How can a small protein hold on to a surface that is greasy in one place and charged right beside it? This site, on a Fusarium NAD(P)-binding domain-containing protein, sets methionine, aromatic and branched side chains among lysines and an arginine. A binder has to cover the nonpolar atoms without stranding the charges.

Target: MKVVIAGSTGFIGKEVVRQALLHPQITSVVTLSRHDHDLAEDLQTPEIESKLTSVTCSDFKNYPQYVKDEISGADACIWLIGVTPGKLKQYDWDQVRMICYEYALYAADTFAKLPREGNPDPLRFIYVSGCNAERDPAKKPWILGDYCLLRGQVEKQIIERAHLSDGRMQVLVTKSGMVNDPDMGFLKQGMRWFAHAVINIPNIGRSELVAGLIEQSITGFGKDTLSNAEMVEIGKKALEKNEILVAKA

Starting binder, 65 residues in three helices: SDDFESIFKAVKAFMKIMSREFGIDEEDLEEYLKLVKEAYKRNDKEGMKIVFMSFIDDVDDDDDD

Predicted structure:
Amino acid sequence: MKVVIAGSTGFIGKEVVRQALLHPQITSVVTLSRHDHDLAEDLQTPEIESKLTSVTCSDFKNYPQYVKDEISGADACIWLIGVTPGKLKQYDWDQVRMICYEYALYAADTFAKLPREGNPDPLRFIYVSGCNAERDPAKKPWILGDYCLLRGQVEKQIIERAHLSDGRMQVLVTKSGMVNDPDMGFLKQGMRWFAHAVINIPNIGRSELVAGLIEQSITGFGKDTLSNAEMVEIGKKALEKNEILVAKA
Amino acid sequence: SDDFESIFKAVKAFMKIMSREFGIDEEDLEEYLKLVKEAYKRNDKEGMKIVFMSFIDDVDDDDDD
């Protein structure tokens, strides 16, 4: 199958690319990013490199024909592009809305219109969201409320687009908590332990999250939304089935 | 309530320690501490989570796409 990964150079995106390239059922990986990829040395084999097409895209509200040609025929898109809460100070609100809301919706609309060439299966658009995204305006948080509601609007709007796509596209929203990695420095791991154990913030391992995203891309999904806990279960099972995906720390 | 007061005190102390270790700007730390205090005043446990997740993300600075 063919998978498109948008936001492929970030923390989660690098792991998505790694696992996708190693996965026996994935034959083509297209990355959409503002920068070229550096593959890890152990991924630099002819078989793995033949799967990868890197597409530089500087404007996610405008897909030139050469970009559309490369992403056409994709079975899934994993969408990772956004502005995280700790980075909000670096952007004005119009930029936050553009990156988090407009880019995602324009991408969903673009993917929904791509040629399917008689393929009966829908394109699986997977939106990686956060547990703080809030779909109900009446539940607006007092802190970061505009941001939380914006992310919830994206979730609602992409689900609605799938419903209106006449079976061309399905959407999955994943609502993760904190993403951990055993290769993080000791202090960063301790901070995530504190957040989970003391403050009760949900967590998920990066490899588990990514394995879950890939598993859902391949097998499909019956729900439009998965919780952090549901993604932990799916990711653990996917890693157990596909030992090649387990990182050699 | 006692439990939330203990969490509030622990979160403040932890944020100060981690800010030194990761070099978080003192102005940014003071902003986080104000938000933690406000979440506590509101008895808003969910607000406390949002503040702390934002702090963690700020610590993870240099890995944006």
């Amino acid at each position: 199958m063919k998978v498109v990964i948008a936001g492929s150079t970030g923390f989660i995106g690098k792991e998505v690319v790694r696992q996708a390239l190693l996965h026996p059922q994935i034959t083509s990986v297209v990355t959409l990013s503002r920068h070229d990829h550096d593959l890890a040395e152990d991924l630099q084999t002819p078989e793995i490199e033949s799967k990868l097409t890197s597409v530089t895209c500087s404007d996610f509200k405008n897909y030139p024909q050469y970009v559309k040609d490369e992403i056409s025929g994709a079975d899934a898109c994993i969408w990772l592009i956004g502005v995280t809460p700790g980075k909000l100070k670096q952007y004005d609100w119009d930029q936050v809305r553009m990156i988090c809301y407009e880019y995602a919706l324009y991408a969903a609309d673009t993917f929904a219109k791509l040629p399917r060439e008689g393929n009966p299966d829908p394109l699986r658009f997977i939106y990686v969201s956060g547990c703080n995204a809030e779909r109900d305006p009446a539940k607006k948080p007092w802190i970061l409320g505009d941001y939380c509601l914006l992310r919830g609007q994206v979730e609602k709007q992409i689900i609605e687009r799938a419903h209106l796509s006449d079976g061309r596209m399905q959407v999955l929203v994943t609502k993760s908590g904190m993403v951990n990695d055993p290769d993080m420095g000791f202090l960063k791991q301790g901070m995530r332990w504190f957040a989970h154990a003391v403050i009760n913030i949900p967590n998920i391992g990066r490899s588990e999250l990514v394995a879950g995203l890939i598993e859902q891309s391949i097998t499909g999904f019956g729900k439009d939304t998965l919780s952090n806990a549901e993604m932990v279960e799916i990711g653990k099972k996917a890693l157990e089935k596909n030992e090649i995906l387990v990182a050699k720390a | 309530s006692d439990d939330f007061e203990s969490i509030f005190k622990a979160v403040k102390a932890f944020m100060k320690i981690m800010s030194r270790e990761f070099g978080i700007d003192e102005e940014d730390l003071e902003e986080y501490l104000k938000l933690v205090k406000e979440a506590y005043k509101r008895n808003d446990k969910e607000g406390m989570k949002i503040v702390f997740m934002s702090f963690i993300d700020d610590v993870d600075d240099d890995d944006d796409d």

All structures and binding effects here come from computation, and none has been measured. Each mutant is compared with the baseline, the best design so far. Changes are always to the binder and come in pairs, so blame or credit for either one is an inference.

Is the interaction with the target likely to be reinforced by R42W and D57Q?

Prediction: no, likely undermined. In helix 2, the binder's R42 rests against the target's W142, a contact tryptophan fails to keep. In helix 3, D57 hydrogen-bonds to the target's T84 and the backbone of G86 and K87, and forms a salt bridge with K87. Glutamine, longer and uncharged, only leans on P85, so losing that network is a plausible cost.

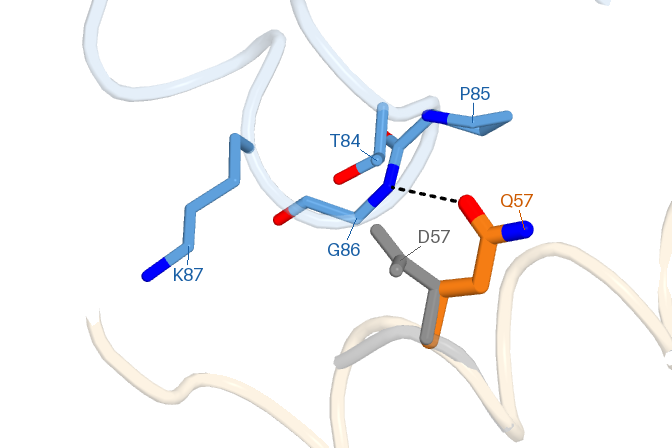
D57Q beside target T84, P85, G86 and K87, with the old side chain gray, the new one orange and target residues blue. Here and below, any dashes link polar atoms that lie close in one sampled model; some don't hold up in repeat predictions, and the text doesn't count them.

Suppose someone swapped in V51T and F55T. Would that be an upgrade for binding?

Prediction: no, a large downgrade. These helix 3 residues cover the target's I143 and M191, respectively. The threonines graze I143 and let go of M191. Small, polar side chains probably leave this greasy surface poorly covered.

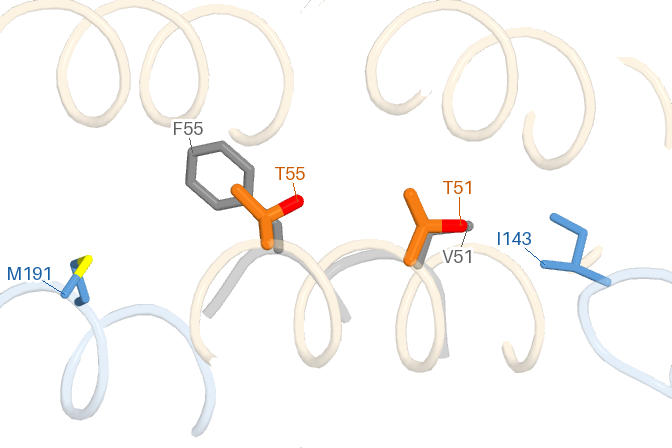
V51T and F55T with target I143 and M191.

Does the R42V, M53H mutant lose or gain affinity relative to the baseline?

Prediction: it loses a great deal. Valine at 42 has no steady hold on the target's W142. The binder's M53, in helix 3, lies against the target's C131, G177 and I201; histidine exchanges these for M178 and a hydrogen bond to N132. A polar ring may suit this mostly nonpolar pocket badly.

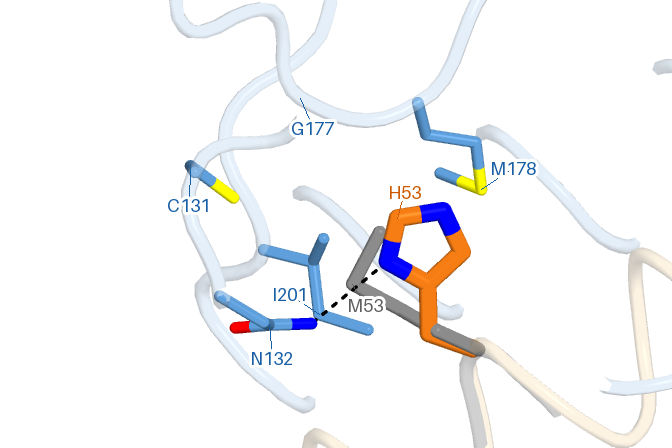
M53H among target C131, N132, G177, M178 and I201.

How would you categorise E38S with D44E: affinity-enhancing, affinity-reducing or affinity-neutral?

Prediction: affinity-neutral. Serine at 38, in helix 2, touches the target's W142 as glutamate does. Lengthening the binder's loop residue D44 costs its hydrogen bond to W142, suggesting that this bond is dispensable.

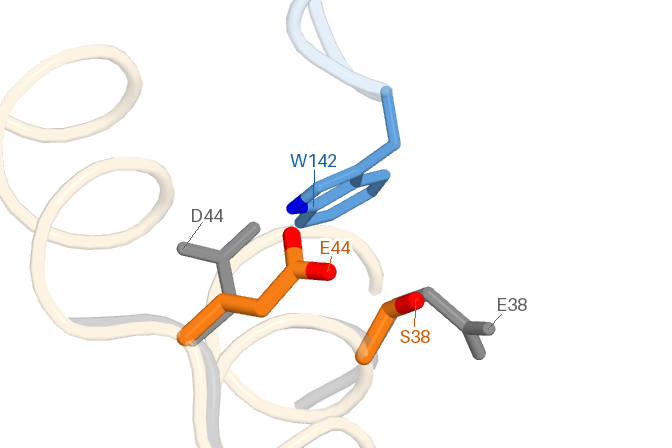
E38S and D44E beside target W142.

Are A39F and V59Y likely to reinforce the interaction?

Prediction: no, likely badly undermined. The binder's A39, in helix 2, skims the target's W142, while V59, in helix 3, sits on M191. The mutant yields no reliable model of the complex, so crowding by the larger rings is only a guess.

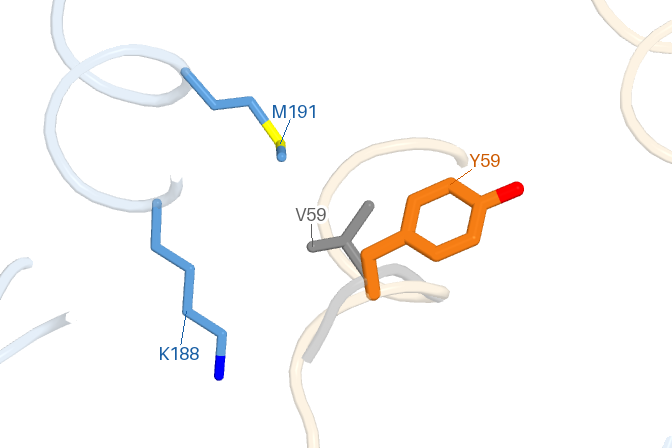
V59Y near target K188 and M191.

Would swapping in F14M and K49W be an upgrade?

Prediction: no, more of a wash. Methionine at 14, in helix 1, keeps phenylalanine's contacts with the target's M191 and F194. In helix 3, tryptophan gives up K49's hydrogen bond to the target's N200 backbone, but stays on I201 and reaches C131 and P202. New packing may offset the lost bond.

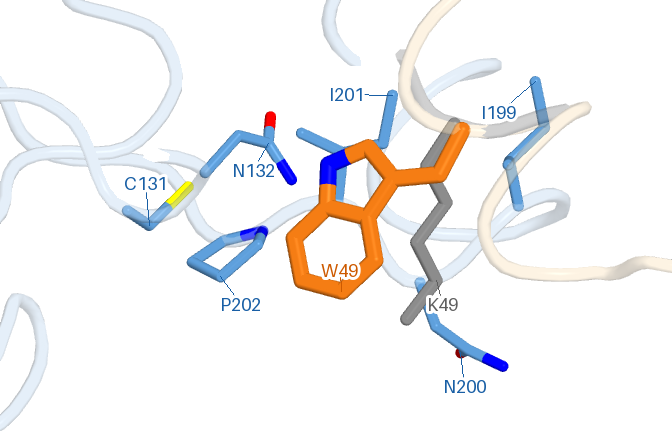
K49W with target C131, N132 and I199 through P202.

With E31R and D61E, does affinity rise or fall?

Prediction: neither. The binder's E31 (helix 2) and D61 (helix 3) only brush the target's K89 and K87, and their replacements make no lasting contact. D57 also sheds some hydrogen bonds, so its network apparently need not be complete.

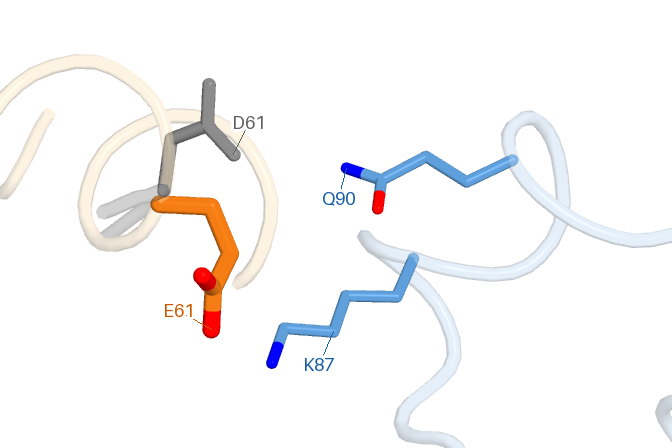
D61E near target K87 and Q90.

Is the pair L35M and D63A affinity-enhancing, affinity-reducing or affinity-neutral?

Prediction: affinity-neutral. Leucine 35, in helix 2, meets the target's W142 and I143, whereas methionine just grazes I143. Near the binder's end, D63 hardly reaches the target's F11, and alanine makes no steady contact. Both positions seem peripheral.

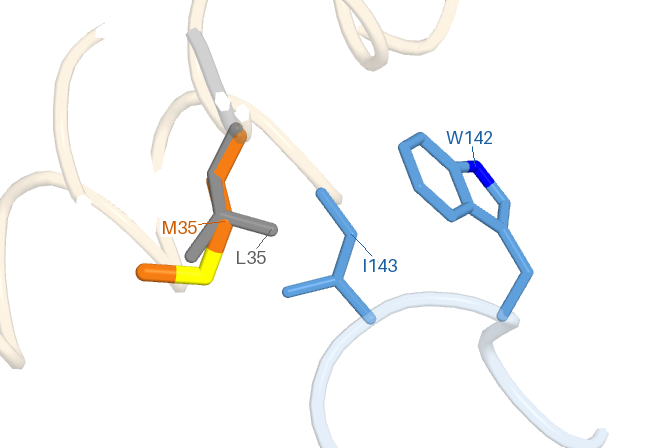
L35M beside target W142 and I143.

Are A39P and M53I likely to strengthen the interaction?

Prediction: no, likely to weaken it. Proline at 39 gains contact with the target's I143, but lacks the backbone NH that a helix uses for hydrogen bonding. Isoleucine at 53 keeps the target's I201 and adds M178, while losing C131 and G177. Either helix strain or a poorly fitting branched side chain could be responsible.

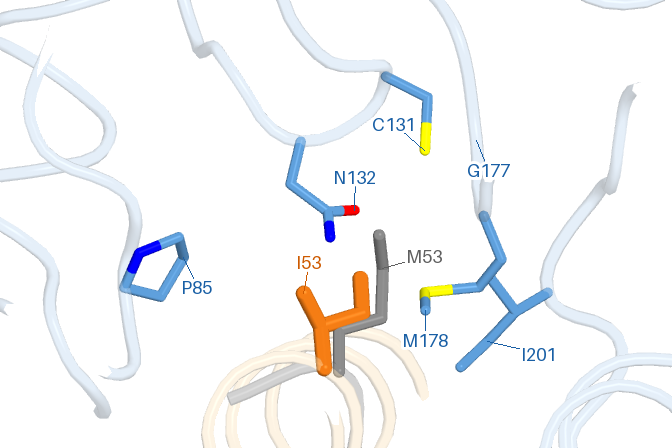
M53I with target P85, C131, N132, G177, M178 and I201.

Suppose the binder carried A10I and D60E. Would that be an upgrade?

Prediction: no, about even. Isoleucine at 10, in helix 1, touches the target's F194 just as alanine does. D60, in helix 3, forms salt bridges with the target's K188 and R192. Glutamate keeps the bridge to R192 and lies along K188 and M191, so either acid appears to serve.

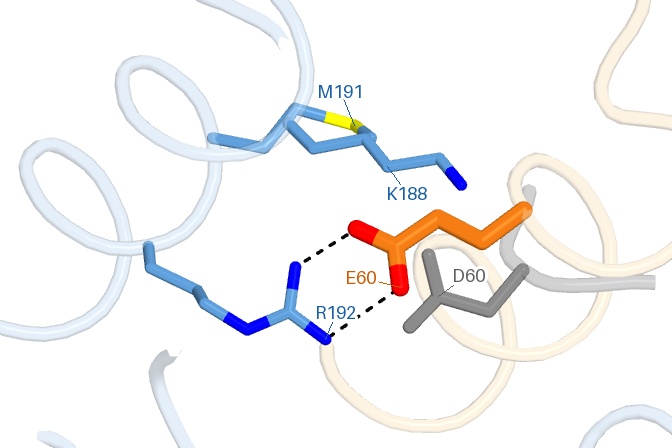
D60E among target K188, M191 and R192.

Does the A10G, M53F mutant lose or gain affinity?

Prediction: it gains. Glycine at 10 retreats from the target's F194, while other helix 1 residues find new contacts: I7 with the target's I199, F14 with G190 and M18 with L187. Phenylalanine at 53 keeps the target's G177 and I201 and trades C131 for M178. A broad nonpolar ring may fill this pocket better than methionine, histidine or isoleucine, though a resettled helix 1 could also contribute. Both changes enter the baseline.

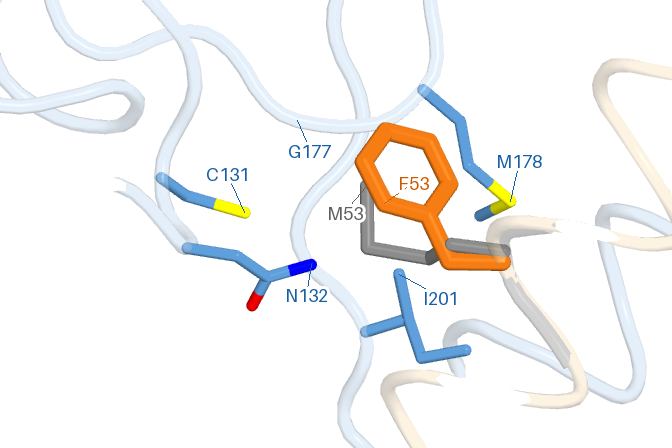
M53F among target C131, N132, G177, M178 and I201.

Where do F52L and D61H belong: affinity-enhancing, affinity-reducing or affinity-neutral?

Prediction: affinity-reducing. From helix 3, the binder's F52 spans the target's M191, F194, A195, I199 and I201. The smaller leucine loses M191 and I199. Histidine at 61 picks up the target's K87, which seemingly cannot make up for thinner central packing.

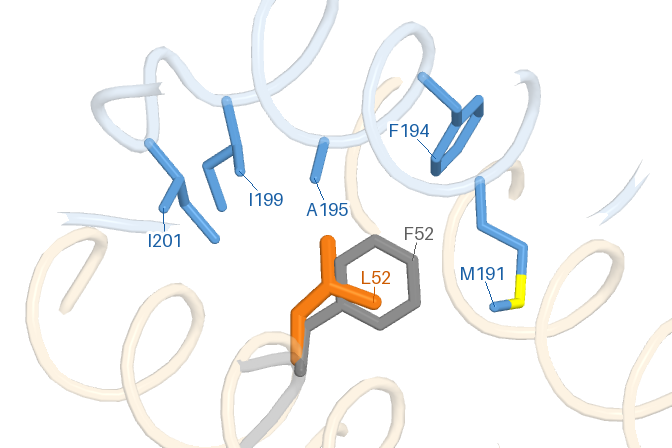
F52L with target M191, F194, A195, I199 and I201.

Is the interaction likely to be reinforced by R42G and I56R?

Prediction: no, likely severely undermined. No dependable bound arrangement emerges, leaving only the old contacts to reason from. Glycine removes the side chain that meets the target's W142. Arginine replaces a helix 3 isoleucine nestled against the target's M178 and M191, plausibly forcing positive charge into a greasy spot near R192.

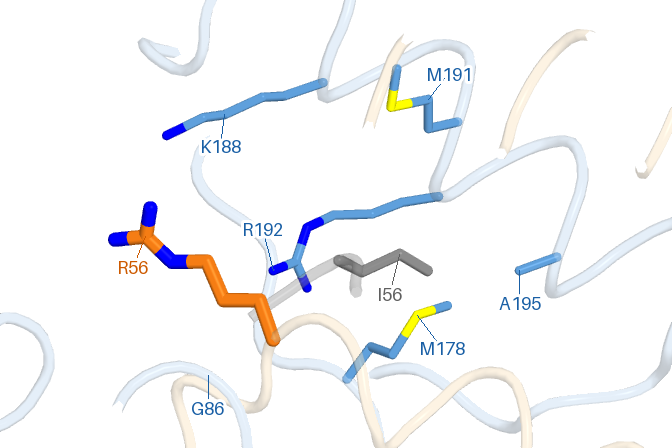
I56R near target G86, M178, K188, M191, R192 and A195.

Would E38K together with D61E be an upgrade?

Prediction: no, a wash. Lysine at 38 still touches the target's W142, so charge seems to matter little there. Glutamate at 61 now reaches the target's K87 and hydrogen-bonds to Q90, but such edge contacts may gain little over contact with water.

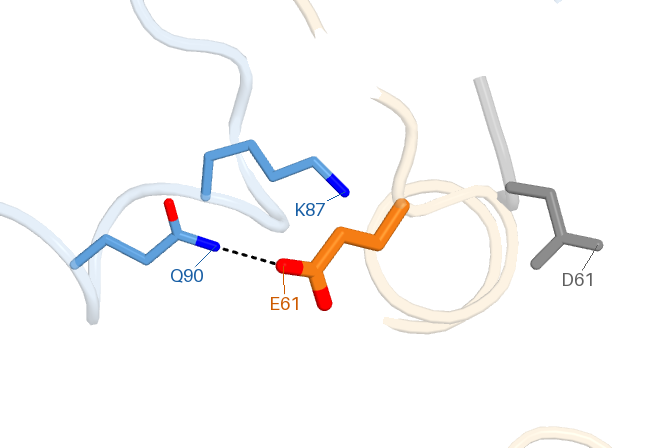
D61E with target K87 and Q90, the old binder laid onto the new pose.

Do D2Y and D58H bring a loss or a gain in affinity?

Prediction: a gain. In the binder's opening loop, D2 has no steady partner, whereas tyrosine settles on the target's V198, plausibly extending the nonpolar interface. Histidine at 58, in helix 3, keeps aspartate's contact with the target's G86. Elsewhere, the binder's I17 reaches the target's L187, and E31 forms a salt bridge with K89. Both changes join the baseline.

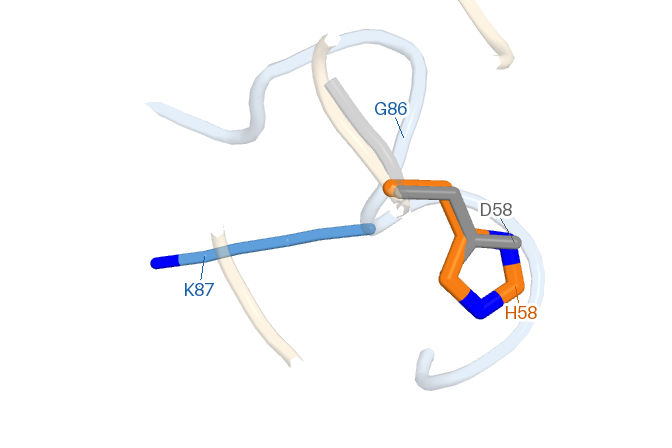
D58H beside target G86 and K87.

How would you classify F22Y with R42K: affinity-enhancing, affinity-reducing or affinity-neutral?

Prediction: affinity-neutral. Tyrosine at 22, in helix 1, lies on the target's K188 as phenylalanine does, and lysine at 42 preserves the contact with W142. Similar chemistry keeps the same partners.

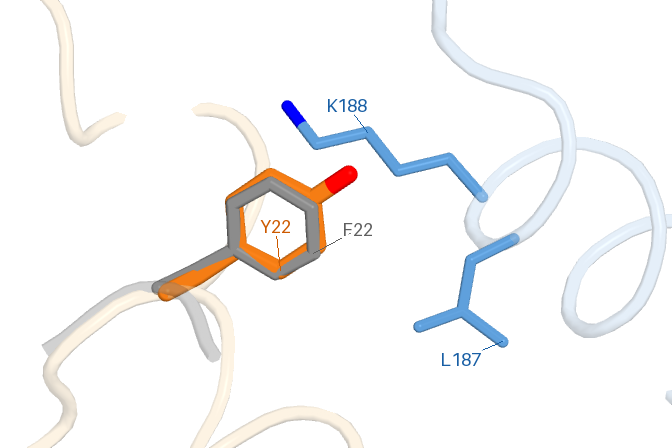
F22Y beside target L187 and K188.

The best design carries D2Y, A10G, M53F and D58H. It is predicted to bind far better than the starting binder, with a confidently modelled interface.

Final binder: SYDFESIFKGVKAFMKIMSREFGIDEEDLEEYLKLVKEAYKRNDKEGMKIVFFSFIDHVDDDDDD

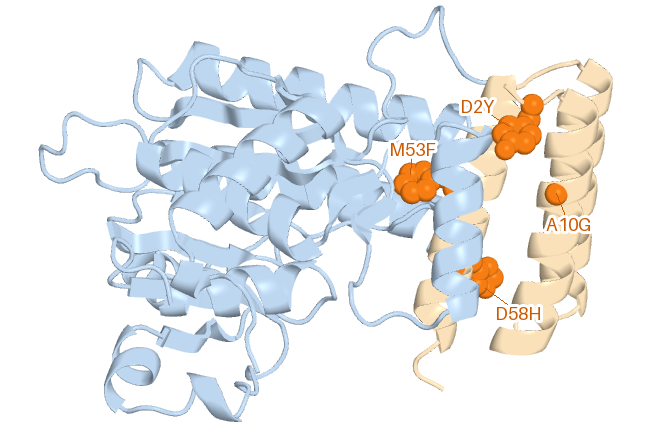
The final complex, with the target pale blue, the binder pale orange and side chains that differ from the start as orange spheres.

So what does this target want? The predictions favor a nonpolar core supplied mainly by the binder's helix 3. That means phenylalanine at 52 across the target's M191 to I201 patch, phenylalanine at 53 against G177, M178 and I201, and hydrophobic side chains at 51, 55, 56 and 59 covering I143, M178 and M191. Phenylalanine or methionine suits 14, and tyrosine at 2 extends the coverage to the target's V198.

Around that core, they favor aspartate at 57 for the target's T84 to K87 stretch, an acid at 60 facing K188 and R192, and arginine or lysine at 42 against W142. Binder positions 31, 38, 61 and 63 look tolerant. Bearing in mind that every change had a partner, the predictions argue against shrinking the core aromatics, putting polar or charged groups in the core, adding bulky rings at 39 and 59, or placing proline in helix 2.